# A helical minibinder against a helix-turn-helix protein from Betaproteobacteria

The surface covered by this 89-residue binder begins at the target's N-terminal loop, runs along helices that mix hydrophobic and charged side chains, and includes a patch near the C-terminus. The target is a helix-turn-helix protein from Betaproteobacteria, possibly a single domain of it.

Target sequence: MDAERTPPTMTYAEMKEKMLSDPAVRAEYERIEREEMPMLDAILKARKEAGLTQAQVAERMGTKATAVARLENALITGKPSPSLNTLRKYAAALGKNLEVRFS

Starting binder: MSPEERERLIESSAEMLRLMKIFIDAEDPEDLRTYLDAMEKLVEKNPDDELLDAAFGLAKYIFDGLESGDPEDIEEARAQVERVRREMQ

Predicted structure:
């Protein structure tokens, strides 16, 4: 329900502090930051640097804009995990190469 | 709360914090919409959690302001983005 535009009463800092006060949430957040964010940051940055919309990426991949939106949503949420082949096609549409390293 | 509900809330809470970080750094409305939709799914999975609801509400408030077409609402939404960025550091 949206009767009127009103600012939220709780700040982001307060929300984050309350969520992270749960040690299990803190552990999972730190895992995401360590294990998932470096790859996600690189992927999200690549499309921005290419200056392409989801529709333009879709055209280059030979698919629909909705499929690219679902791919990016899956990358953001981690579910379902896209195949390496799908990621390779996505990277190629952006003019990039997908490289995998084990550190 | 059941063990399954507890685990889902833990995962959703951590994921919400990740999504907010990505959302605040986004510039393209198409990207903002994608991230907001993902946040909404986390709220839907945990309908009784007030913190997830509050976080989504902040993101939606920002998004609605940026997409309002009203210069005052856009300016306020951008100020909120900048405030959140400072709070993340």
């Amino acid at each position: 329900m949206d009767a009127e535009r009103t600012p939220p009463t709780m700040t982001y800092a307060e929300m984050k502090e309350k969520m992270l006060s749960d040690p299990a949430v803190r552990a999972e957040y730190e895992r995401i930051e360590r294990e998932e964010m470096p790859m996600l940051d690189a992927i999200l940055k690549a499309r921005k640097e290419a200056g392409l919309t989801q529709a333009q990426v879709a055209e280059r991949m030979g698919t629909k804009a909705t499929a690219v939106a679902r791919l990016e949503n899956a990358l953001i949420t981690g579910k379902p995990s896209p195949s390496l082949n799908t990621l390779r096609k996505y990277a190629a549409a952006l003019g990039k190469n997908l490289e995998v390293r084990f550190s | 709360m059941s063990p399954e509900e507890r685990e889902r809330l833990i995962e959703s809470s951590a994921e919400m914090l990740r999504l907010m970080k990505i959302f605040i750094d986004a510039e393209d409305p198409e990207d903002l919409r994608t991230y907001l939709d993902a946040m909404e799914k986390l709220v839907e999975k945990n309908p009784d959690d007030e913190l997830l609801d509050a976080a989504f509400g902040l993101a939606k408030y920002i998004f609605d302001g940026l997409e309002s077409g009203d210069p005052e609402d856009i300016e306020e939404a951008r100020a909120q983005v900048e405030r959140v960025r400072r709070e993340m550091q």

Every structure here is a prediction, and every binding outcome is inferred from those predictions rather than measured. Each variant is compared with the parent sequence, the best design up to that point. Substitutions are always in the binder.

## The first helix and the start of the second

The first variant changes Arg18 to Asp and Met20 to Glu. Arg18 pairs with target Glu36 and lies against Ile32, Met37, Leu40 and Ile76, while Met20 touches target Tyr12. Predicted binding is essentially unchanged. Glu20 still meets Tyr12, and Asp18 settles against target Tyr29 and Met37, near the like-charged Glu33. A new salt bridge from binder Glu76 to target Arg5 may offset the losses.

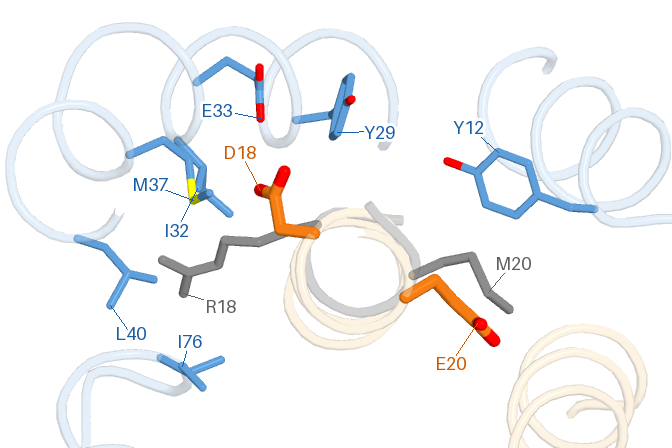
Arg18 to Asp and Met20 to Glu near target Tyr12, Tyr29 and Met37, with old side chains gray, new ones orange and target residues blue. Each close-up shows one of several predicted models, with close polar atoms joined by dashes; the discussion ignores those that don't recur across predictions.

Arg6 to Lys alters a salt bridge partner of target Asp22, and Glu30 to Gln alters a residue hydrogen-bonded to the backbone of target Gln54. The variant ranks level with its parent. Both bonds disappear, though Gln30 still touches Gln54, so neither seems essential.

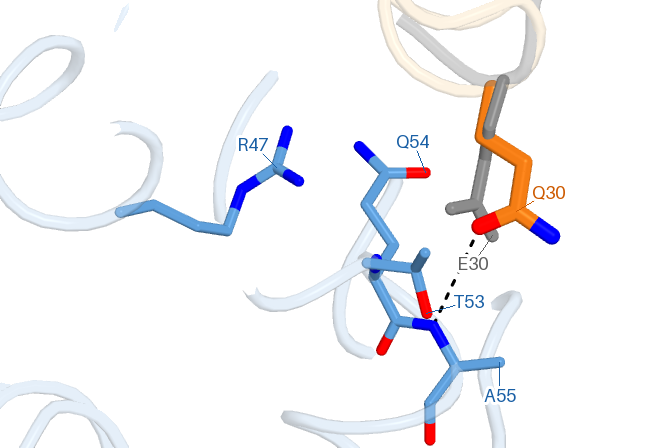
Glu30 to Gln near target Thr53, Gln54 and Ala55.

Next, Glu30 to Asp shortens that same side chain, and Gly57 to Thr adds bulk where the binder grazes target Pro8. The prediction hardly moves. Asp30 has no lasting contact and Thr57 remains marginal, suggesting that both lie on the fringe.

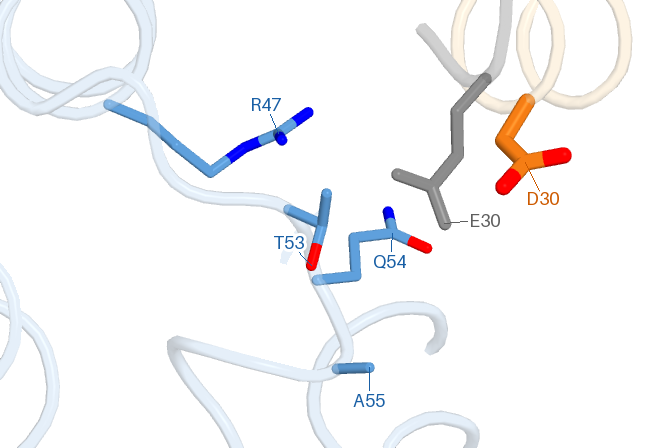
Glu30 to Asp near target Arg47 and Gln54.

Glu27, which brushes target Lys48, becomes Leu, while Asp31, paired with target Arg47 but close to Glu72, becomes Glu. This variant comes out neither ahead nor behind. Leu27 rests against Lys48 and Glu31 keeps the salt bridge, so either acid appears to reach Arg47.

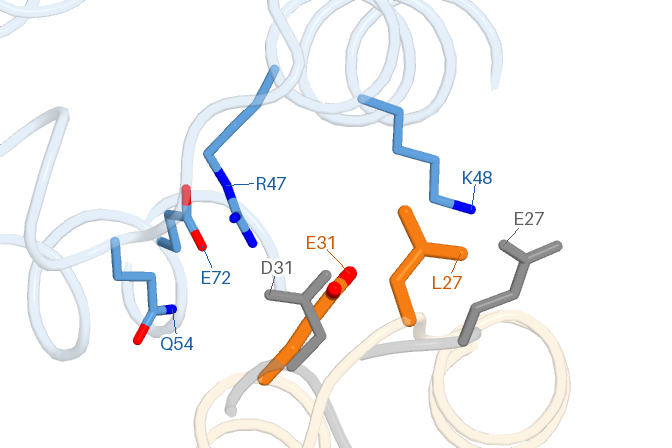
Asp31 to Glu and Glu27 to Leu near target Arg47, Lys48 and Glu72.

Glu15 to Arg is combined with Arg18 to His. In the parent, Glu15 sits near the like-charged target Glu36, with which Arg18 forms its salt bridge. Predicted binding is stronger, and this becomes the parent sequence. Arg15 takes over the bridge, lies along target Ile32 and Thr77, and hydrogen-bonds to the Thr77 backbone, despite having target Arg31 nearby. His18 fits among target Tyr29, Ile32, Glu33 and Met37 and bonds to the Tyr29 backbone, while binder Lys21 loses its bridge to Glu33. Turning repulsion into attraction is a plausible cause, but the two substitutions are not separated.

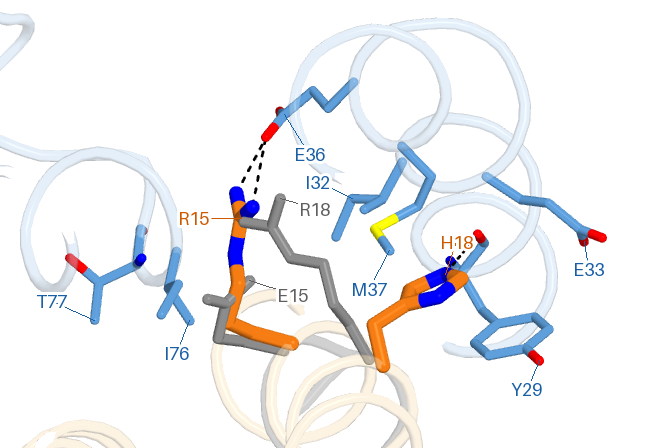
Arg18 to His and Glu15 to Arg near target Tyr29, Ile32, Glu36 and Thr77.

## Around the rim of the site

Ala14 to Pro changes a residue resting on target Glu28 and Tyr29, and Met88 to Phe changes one against target Tyr12. The ranking holds steady. Pro14 adds target Val25 and Phe88 stays on Tyr12. The model tolerates both, although proline usually strains a helix.

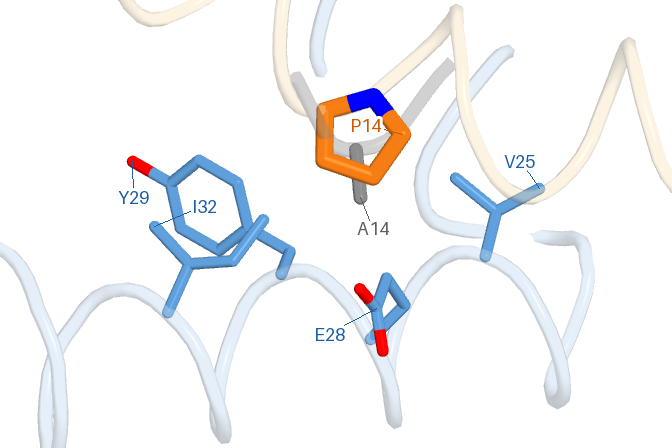
Ala14 to Pro near target Val25, Glu28 and Tyr29.

Glu30 to Val and Asp31 to Gly remove the acids that engage target Gln54 and Arg47. Predicted binding stays comparable. Val30 only skims target Arg47 and Leu52, and Gly31 makes no persistent contact. These polar interactions may be worth little because water competes for them.

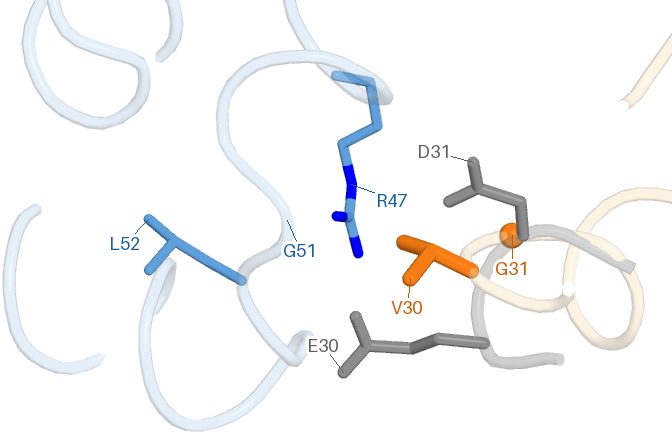
Glu30 to Val and Asp31 to Gly near target Arg47 and Leu52, with the old binder laid onto the new pose.

Another variant changes Glu27 to Met and Asp37 to Glu, at residues just within reach of target Lys48 and Asn73, respectively. It ties with the parent in the prediction. Met27 finds no stable partner and Glu37 still only grazes Asn73, as expected of peripheral positions.

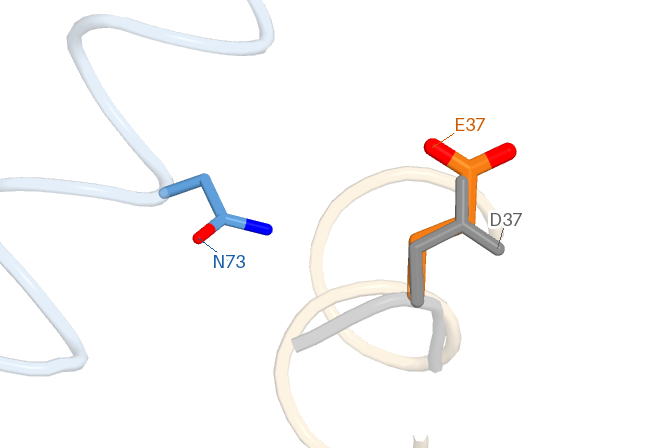
Asp37 to Glu beside target Asn73.

## The hydrophobic face and its neighbors

Leu17 to Ile affects a residue nestled among target Tyr12, Lys16, Met19, Leu20 and Tyr29. It comes with Tyr61 to Asp, where the ring covers target Arg5 through Pro8. The variant ranks no better or worse. Ile17 keeps all but Tyr12, while Asp61 leaves the target, which suggests that covering this loop contributes little.

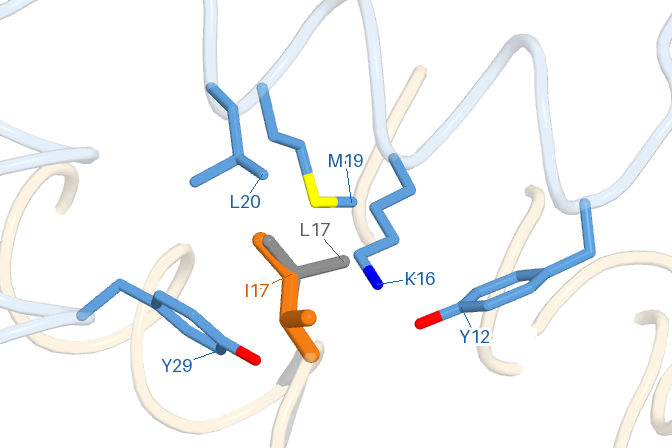
Leu17 to Ile among target Tyr12, Lys16, Met19, Leu20 and Tyr29.

Leu19, against target Ile76, becomes Met, and Lys41, faintly touching target Asn73, becomes Tyr. There is no clear shift in predicted binding. Met19 preserves the Ile76 contact, probably as a like-for-like hydrophobic replacement, and Tyr41 reaches target Thr77 without evident benefit.

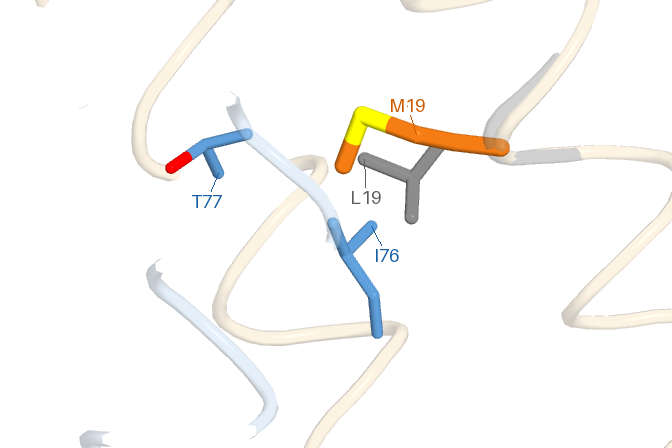
Leu19 to Met near target Ile76 and Thr77.

Glu11 to Lys, made alone, reverses the charge of a residue that forms a salt bridge with target Lys79 in the parent. It comes out ahead in the prediction and is carried forward. Lys11 lies against target Glu28, and binder Glu27 now rests on target Lys48. No salt bridge replaces the old one, so the contacts explain the gain only partly. A positive charge may simply suit this acidic stretch of the target better.

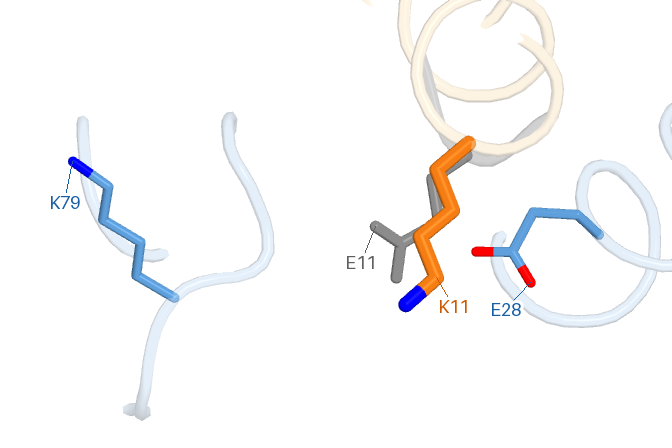
Glu11 to Lys with target Glu28 and Lys79.

Thr34 to Asn changes a residue now in slight contact with target Ile76. Predicted binding is much the same. Asn34 hydrogen-bonds to target Gln54, but binder Ile22 loses target Leu44, possibly an even trade.

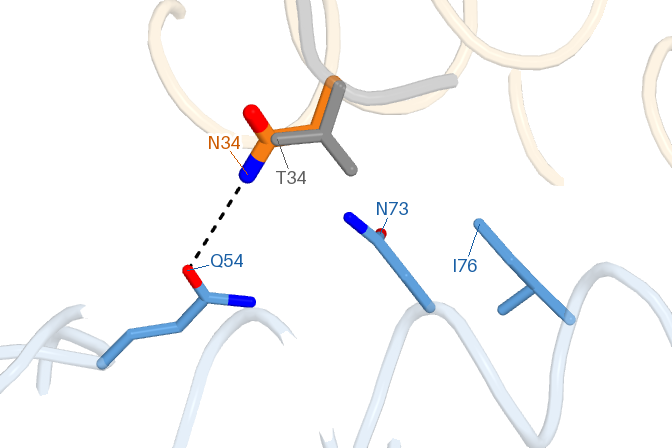
Thr34 to Asn near target Gln54, Asn73 and Ile76.

On the third helix, Leu51 to Arg and Leu58 to Ile alter residues covering target Met10, Lys18 and Met19, and target Pro8, Tyr12 and Met15, respectively. The variant draws level with the parent. Arg51 gives up Met10 and Ile58 gives up Met15, but the rest persists, perhaps because arginine's long stem can stand in for leucine.

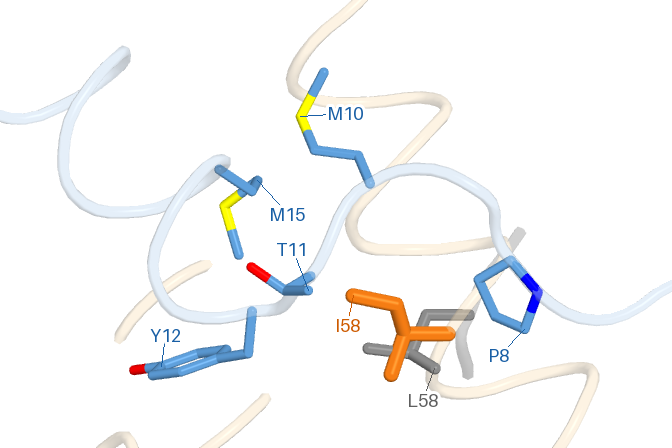
Leu58 to Ile near target Pro8, Tyr12 and Met15.

## The faces toward target Asp41 and Ile76

Lys21 to Arg changes a residue with no consistent target partner in the parent, and Ala38 to Leu enlarges one that scarcely reaches target Ile76 and Thr77. The variant ranks better and becomes the parent sequence. Arg21 forms a salt bridge with target Asp41, and Leu38 sits against both Ile76 and Thr77. Arginine's reach and leucine's filling of a gap could each help, and neither is tested alone.

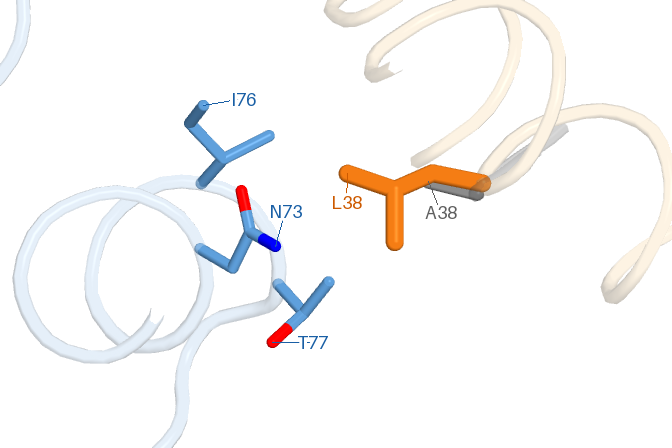
Ala38 to Leu near target Asn73, Ile76 and Thr77.

## Along the target's N-terminal half

Leu51 to Tyr returns to the patch at target Met10, Lys18 and Met19. Alongside it, Glu87 to Thr replaces a residue hydrogen-bonded to the backbone of target Tyr12 and Ala13. Predicted binding is unaltered. Tyr51 keeps leucine's neighbors and Thr87 keeps contact without the hydrogen bonds, so neither position seems selective.

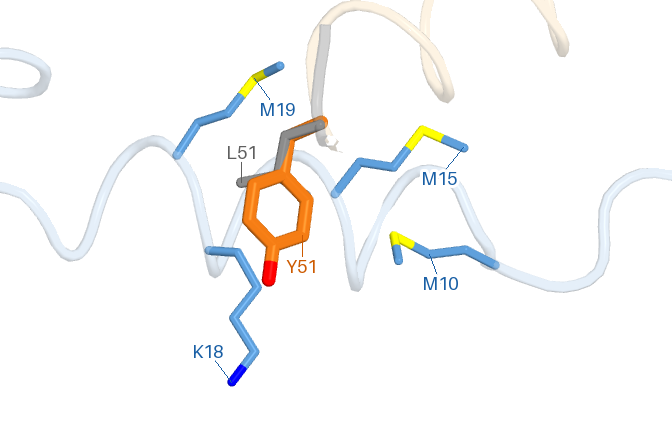
Leu51 to Tyr near target Met10, Lys18 and Met19.

Ala54, touching target Met15, becomes Trp, while Tyr61, over the N-terminal loop, becomes Ile. The result is another tie in the prediction. Trp54 spreads across target Met10, Thr11, Tyr12 and Met15, but Ile61 retains only Arg5 and binder Leu58 loses Pro8 and Met15. Contact seems to be redistributed more than added.

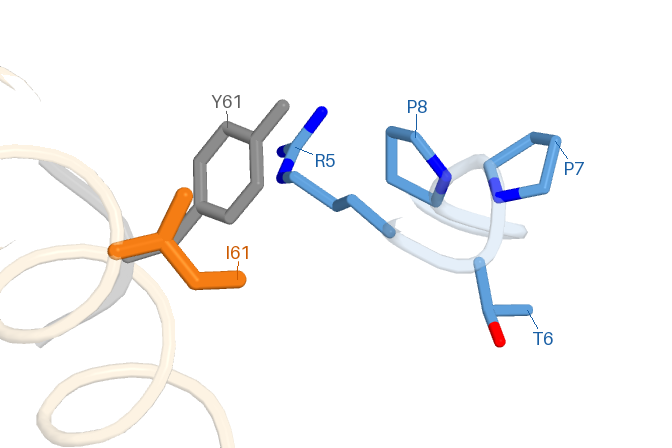
Ile replacing Tyr61 beside target Arg5, Thr6, Pro7 and Pro8.

Ala54 to Phe puts a smaller ring by target Met15, together with Asp73 to Tyr at a salt bridge with target Arg5. The ranking again stays put. Phe54 reaches target Pro8 and Met10, while Tyr73 touches Arg5 without the charge pairing. Binder Leu51 and Leu58 lose contacts, so the ring may just displace its neighbors.

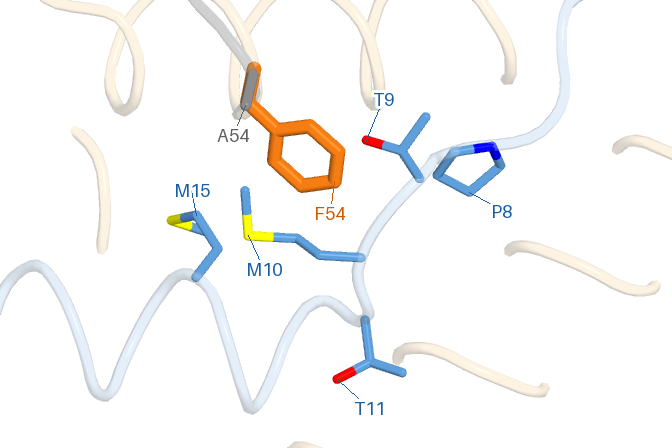
Ala54 to Phe near target Pro8, Met10 and Met15.

Ser13 to Arg lengthens a side chain resting on target Val25. Predicted binding shows no real change. Arg13 also reaches target Met19 but forms no salt bridge, which may be why its charge brings no benefit.

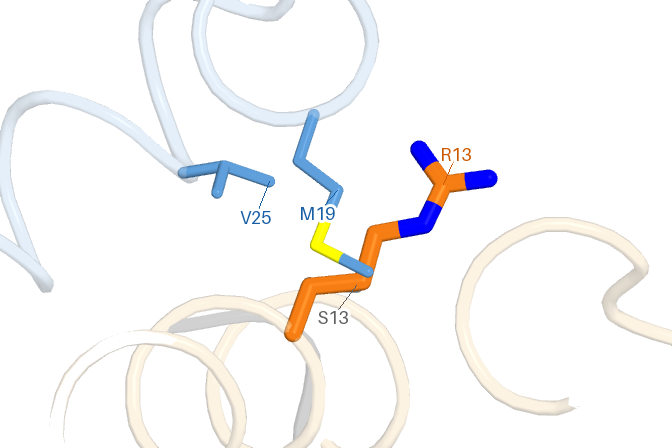
Ser13 to Arg near target Met19 and Val25.

Ile10 to Val trims a residue against target Ala24 and Val25. With it, Arg15 to Ala removes the side chain that pairs with target Glu36, lies along Ile32 and Thr77, and now bonds to the Ile76 backbone. Predicted binding is weaker, so the parent stays. Val10 keeps its neighbors, whereas Ala15 only skims Ile32 and Ile76, and binder contacts with target Lys48 also vanish. Losing the arginine is the likelier cause, though it is not isolated.

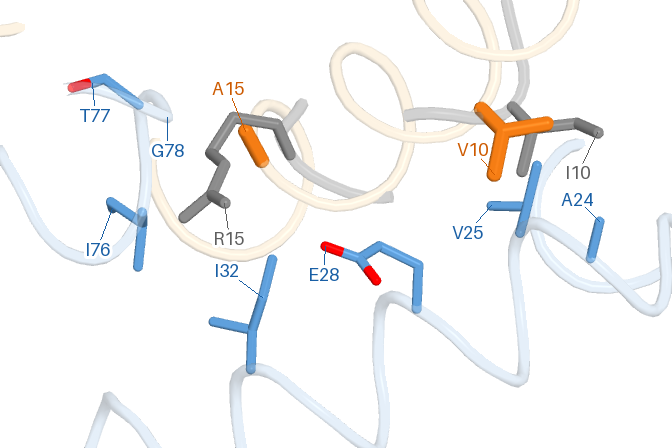
Arg15 to Ala and Ile10 to Val near target Ala24, Val25, Ile32 and Ile76.

## The whole interface

The best design carries Glu11 to Lys, Glu15 to Arg, Arg18 to His, Lys21 to Arg and Ala38 to Leu. It ranks far better than the start, and its interface is predicted with confidence.

Final binder: MSPEERERLIKSSARMLHLMRIFIDAEDPEDLRTYLDLMEKLVEKNPDDELLDAAFGLAKYIFDGLESGDPEDIEEARAQVERVRREMQ

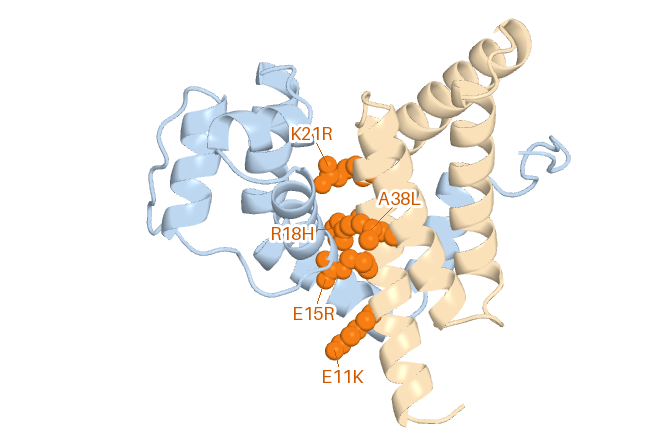
The final complex, with the target pale blue, the binder pale orange and side chains that differ from the start as orange spheres.

The predictions favor positive side chains on the binder's first helix, facing the target's acids: Lys11 by Glu28, Arg15 at Glu36 and Arg21 at Asp41. Only Lys11 is shown to help on its own. They also favor a design with His18 beside target Tyr29 and a leucine-sized hydrophobe at binder position 38, against target Ile76 and Thr77.

Nonpolar contacts carry much of the remaining modelled interface. Binder Leu17 sits by target Met19, Leu20 and Tyr29, Ile22 meets target Met37, Leu40 and Leu44, and Leu19 and Tyr35 cover target Ile76. Similar hydrophobes are tolerated at binder positions 17 and 19, while 22 and 35 are untested.

The predictions argue against acids at binder position 11 and probably 15, and against cutting Arg15 down to a small residue. They show little reward for aromatic bulk at binder positions 51 and 54, or for adjusting the contacts with target Arg47, Gln54 and the N-terminal loop.